Engineer: Our target is an SRPBCC family protein from Myxococcota. Its sequence: MRRCDISLELDCPPERFWQLYFDADFNRETFVDALGWEPPTILEFRSDEREIVRNLSARPRLDIPGKVAKLIGEQLGYREWGRFDRGRSEFVFRHRTNIFGERMKMSGRSSGEPLGEARMRWRTKIDIECSILGVGRLLERTVEQNIEKSYPVCARYWNRWLAAHPNAKSAS

The starting binder is a nanobody, numbered sequentially: EVQLVESGGGLVQAGGSLGLSCSASGLISNIYRYGWYRQAPGKQREFVARIRLLNIADYADTVKGRFTISRDNAKNTVYLQMNSLKPEDTAVYYCSSRDYLGNDYWGQGTLVTVSS

Co-folded model of the target and the binder:
Amino acid sequence: MRRCDISLELDCPPERFWQLYFDADFNRETFVDALGWEPPTILEFRSDEREIVRNLSARPRLDIPGKVAKLIGEQLGYREWGRFDRGRSEFVFRHRTNIFGERMKMSGRSSGEPLGEARMRWRTKIDIECSILGVGRLLERTVEQNIEKSYPVCARYWNRWLAAHPNAKSAS
Amino acid sequence: EVQLVESGGGLVQAGGSLGLSCSASGLISNIYRYGWYRQAPGKQREFVARIRLLNIADYADTVKGRFTISRDNAKNTVYLQMNSLKPEDTAVYYCSSRDYLGNDYWGQGTLVTVSS
């Protein structure tokens, strides 16, 4: 098992961030324009006063060593089951890949801490577990390294986007 | 399961202004985007404007600076303010919406006629 703990600063308050995070066009733009992935597909979405439930599928583009590339093959994808708790302002999620079944599990939680009225600290903790004999730790490390590269890319993209959209601060 | 009802169409002289509204009802909690499209006689339906939940708006080049889309989330209503109207703006205007699963919903349309 590997654990990631990633903390980044965003140029909006937490409530605004979660509104953008769950906007389907913004989500697509993050995957495509920030990460260079294929567009995600939202498979389930429910929202009420207490929570948002979202399931999606995605095809990540990983920076992977040749040895790992042979194990993953051509069309690595994952499904995410996610729940945002409005009272706790916390997003909890699980991933399953299309090629490893139950032998590769990812789970995480994200939260936002206000940094004054206009900024926040975005913190995400991710557990990565792979039980594939001989290569499980290599796969865990590869996924960890890609997460540690991609999260800062998203944060930089989001901050550029926020700077380009000052009217978004009046959304409610 | 989502119903959209447009209103505000009519006859207006070139250079004039007209406001359209679209009332949304039904299972609207999953709608994340509204838009306006239009179809002139003998032409294909074309994009006019769209607005997301955070008032992020996009416009067709032919209407930028003249048209403004807005929404009132408390009333579940989307508006299209059309200024500096031209005869080329004559069309049936349709309200649209999209839910998180990718389903599109359409209103019946409202006719806007711009006379010279």

What is the site like?

Analyst: The target offers acidic D23, D25 and E29, basic R16, and nonpolar surfaces at L20, I42, F45 and W161. All structures and outcomes here are computed, with nothing measured in a lab.

Engineer: How does predicted affinity change with the binder substitution L54E?

Analyst: It falls sharply. In CDR2, L54 rests against target R16, Q19 and L20; with glutamate, no reliable pose emerges. Lost packing may matter in this background. The start remains the parent, our best design so far.

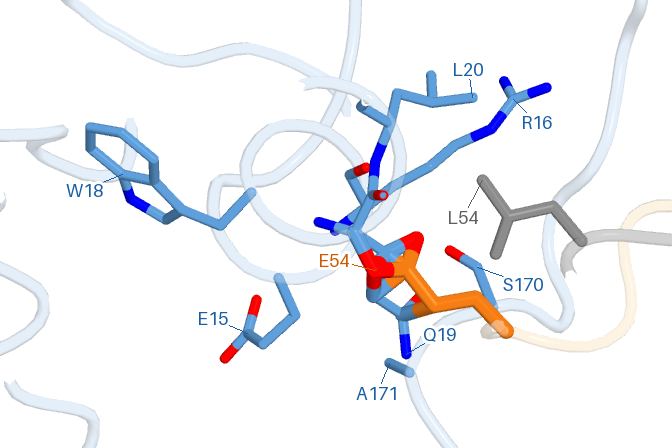
L54E near target R16, Q19 and L20, with the old side chain gray, the new orange and target residues blue. In every panel, a dashed line is a polar contact in that particular model; the discussion ignores those that don't recur across predictions.

Engineer: Is the Y32N variant an upgrade or a downgrade?

Analyst: A predicted upgrade, and the new parent. In CDR1, asparagine keeps tyrosine's packing on target A24 and hydrogen bond to D25, and adds a bond to the A24 backbone. Binder L53 also gains contact with target Q19. The smaller side chain may allow a closer fit.

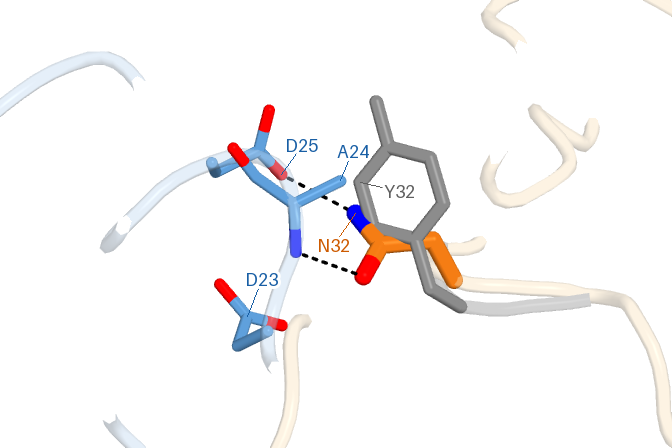
Y32N beside target D23, A24 and D25.

Engineer: Does L54E with Y100Q cost us any binding?

Analyst: No, it gains predicted binding, and both carry forward. E54 trades leucine's packing for a salt bridge to target R16. In CDR3, Q100 keeps tyrosine's contact with target F45 and hydrogen-bonds to the backbone of A24, a residue binder N32 lets go. L54E alone did badly earlier, so its effect seems to depend on context.

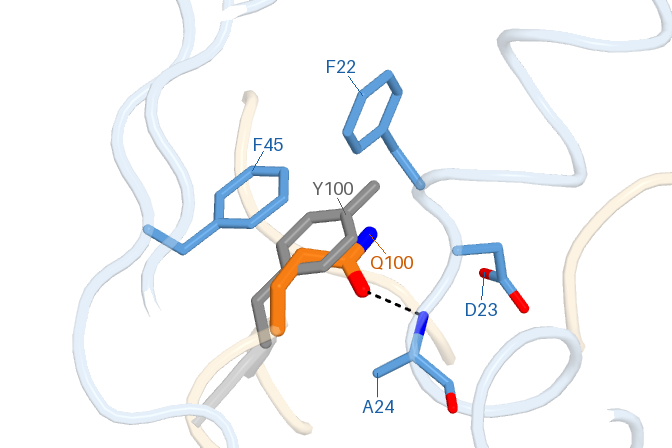
Y100Q beside target F22, A24 and F45.

Engineer: What does R33K do to predicted affinity?

Analyst: It holds steady, and the parent stays. Either CDR1 residue forms a salt bridge with target D25, suggesting positive charge is enough here.

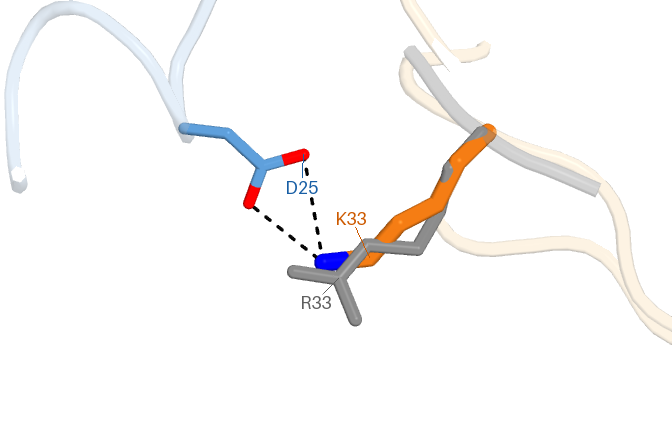
R33K beside target D25.

Engineer: Is R52K a step up or down?

Analyst: Neither; a sideways move in the predictions, so we keep arginine. In CDR2, R52 lies against target D25 and pairs with E29, while lysine only grazes them. The contacts don't explain why that is tolerated.

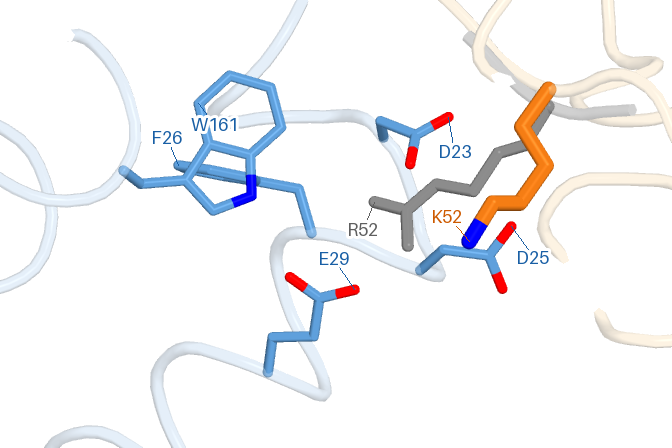
R52K near target D23, D25 and E29.

Engineer: Do we give up anything with R52S and L53P?

Analyst: Yes, much predicted binding is lost. The parent's R52 pairs with target E29, and its L53 sits against target L20 and D23; the variant has no dependable pose. Lost charge or proline's backbone constraint could be responsible.

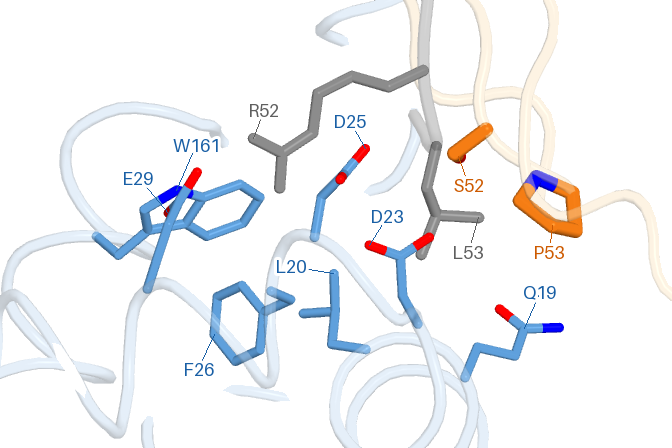
R52S and L53P near target L20, D23, D25 and E29.

Engineer: Describe the effect of N32V with L53I.

Analyst: Predicted affinity rises, making this the parent. V32 gives up the hydrogen bond to target D25 and hardly makes contact, while I53 keeps leucine's packing on target L20 and D23. Binder Q100 gains a bond to the target's F22 backbone, and binder L101 leaves target F45. Neither substitution can be credited separately.

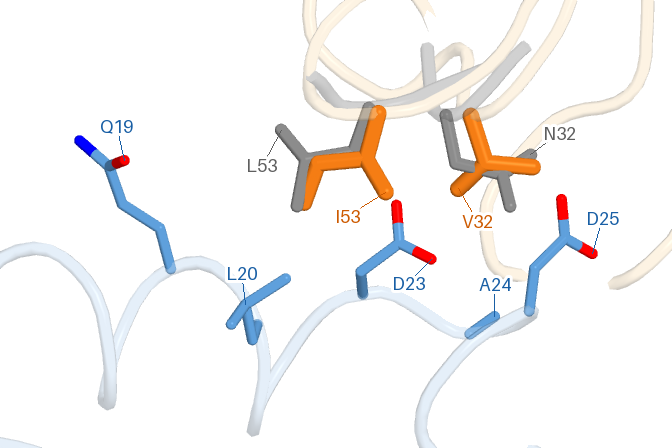
N32V and L53I near target L20, D23 and D25.

Engineer: Upgrade or downgrade for R33E with Q100G?

Analyst: A large predicted downgrade. In the parent, R33 pairs with target D25 and Q100 bonds to the target backbone at F22 and A24. The variant cannot be placed confidently. Glutamate probably repels D25, and glycine has no side chain to make those bonds.

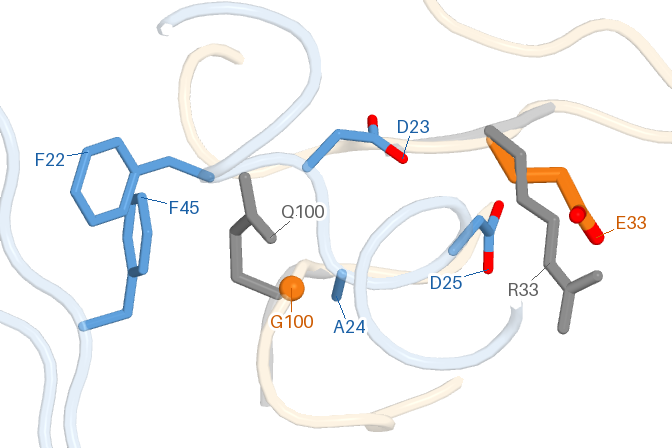
R33E and Q100G laid onto the parent's pose, near target F22, A24, D25 and F45.

Engineer: Is there a cost to V32Y with I53K?

Analyst: Yes, a heavy one in predicted binding. Y32 regains packing on target A24 and D25 and the bond to D25, but K53 loses isoleucine's contact with target L20. A charged side chain may suit that nonpolar spot poorly, though tyrosine could also contribute.

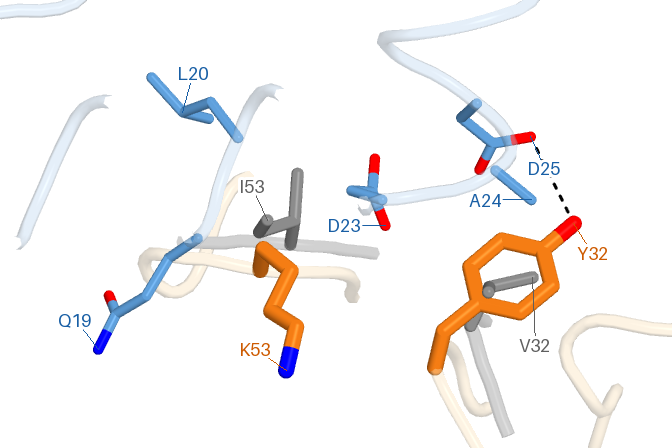
V32Y and I53K near target L20, D23, A24 and D25.

Engineer: Where does predicted affinity go with V32Y and I56N?

Analyst: Far down. Y32 makes those same contacts. In CDR2, I56 nestles against target W161 and H165, which asparagine only skims. Those rings plausibly prefer a hydrophobic partner, but this variant doesn't isolate that effect.

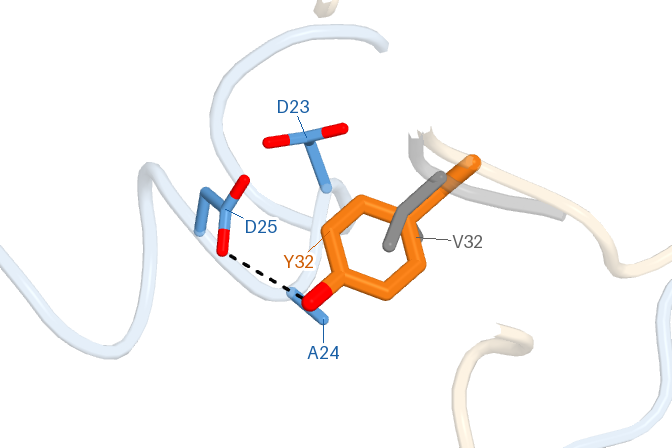
V32Y beside target D23, A24 and D25.

Engineer: Is R52K with L101F better or worse?

Analyst: Much worse, as modelled. The parent's R52 pairs with target D25 and E29, and its CDR3 residue L101 lies on target I42 and E44. Neither replacement holds a stable contact, and the pose shifts. R52K was tolerated earlier, which casts suspicion on phenylalanine's bulk, but that was a different parent.

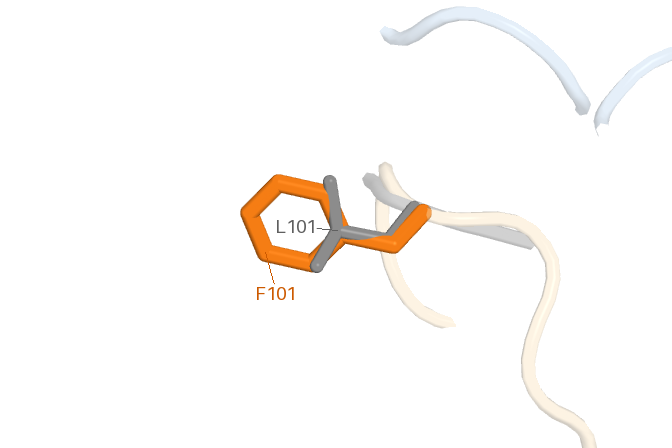
L101F with the old binder laid onto the new pose, and no target residue near enough to draw.

Engineer: Does R33K with R52A cost us anything?

Analyst: Yes, predicted binding drops steeply. K33 preserves arginine's contacts with target D25, but A52 loses the salt bridges to target D25 and E29, and the binder moves. Since R33K alone was neutral earlier, the missing charge at 52 is the likelier cause.

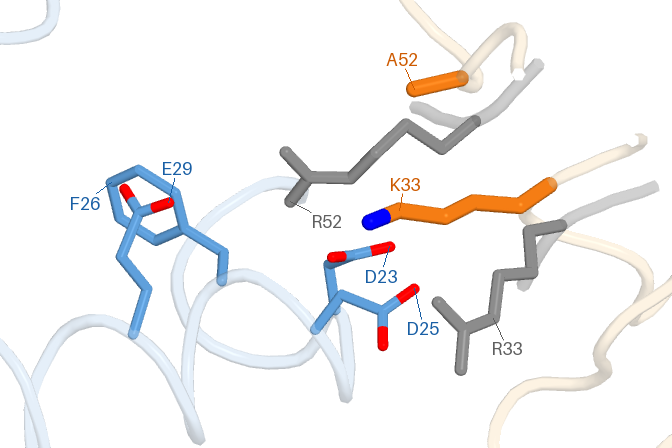
R33K and R52A near target D25 and E29.

Engineer: How does predicted affinity respond to V32Y with L101Y?

Analyst: It falls a long way. Y32 again bonds to target D25, and Y101 keeps leucine's packing while adding a bond to the target's F45 backbone. However, binder N30 loses target F45, and binder Q100 loses its bond to target F22. The larger rings may gain contacts at their neighbours' expense.

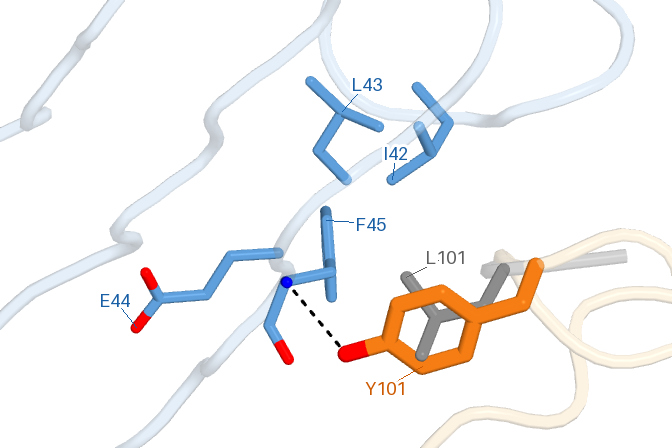
L101Y beside target I42, E44 and F45.

Engineer: Is V32N with R52W an upgrade or a downgrade?

Analyst: A severe predicted downgrade, with no trustworthy pose. V32 makes little contact, and earlier parents accommodated asparagine. That points toward tryptophan, which is bulky and cannot replace R52's salt bridges to target D25 and E29.

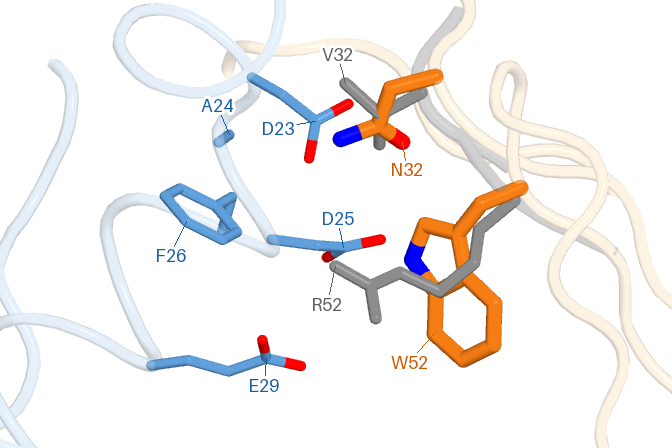
V32N and R52W laid onto the parent's pose, near target A24, D25 and E29.

Engineer: Do we pay anything for Q100T?

Analyst: Yes, a great deal of predicted binding. Glutamine touches target F45 and bonds to the F22 and A24 backbone, whereas threonine yields no convincing pose. Though polar, it is probably too short to reach.

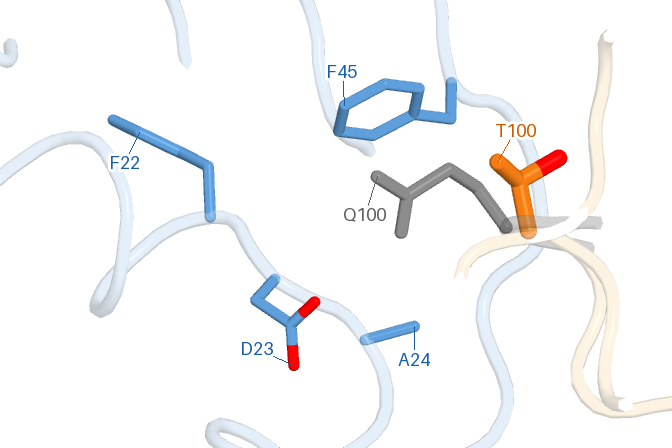
Q100T near target F22, A24 and F45.

Engineer: Describe the change from I53H.

Analyst: Predicted affinity falls sharply. Histidine keeps contact with target D23 and reaches F26 and W161, but abandons L20. Lysine also lost L20, suggesting that this hydrophobic packing matters.

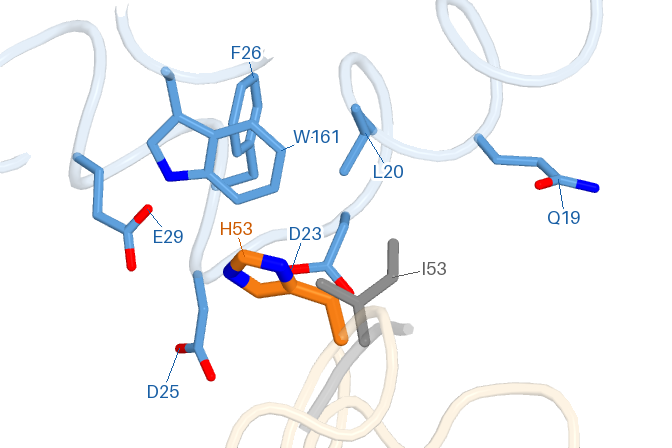
I53H near target L20, D23, F26 and W161.

Engineer: Which design is best overall?

Analyst: The one carrying Y32V, L53I, L54E and Y100Q, with a confident modelled interface and far better predicted binding than the start: EVQLVESGGGLVQAGGSLGLSCSASGLISNIVRYGWYRQAPGKQREFVARIRIENIADYADTVKGRFTISRDNAKNTVYLQMNSLKPEDTAVYYCSSRDQLGNDYWGQGTLVTVSS

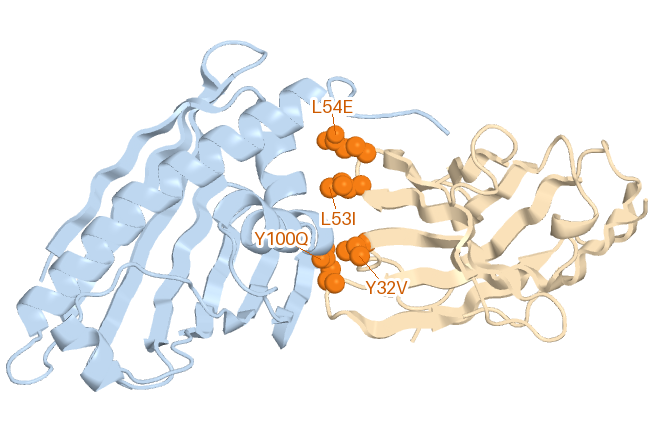
The final complex, target pale blue and binder pale orange, with side chains that differ from the start as orange spheres.

Engineer: What does this target want from a binder?

Analyst: The predictions favor positive charge at binder positions 33 and 52, facing the target's acidic D25 and E29. Lysine was tolerated singly at each, without gain. They favor aliphatic side chains at 53, 56 and 101, against target L20, W161 and I42 respectively, and glutamine at 100 to reach the target backbone. Binder E54 can pair with target R16, though it was accepted only alongside Q100 and a smaller residue at 32.

They favor avoiding threonine at 100 and histidine at 53. Less certainly, because these came in pairs, they argue against removing either positive charge, making 56 polar, putting an aromatic ring at 101, or restoring tyrosine in place of the compact valine at 32.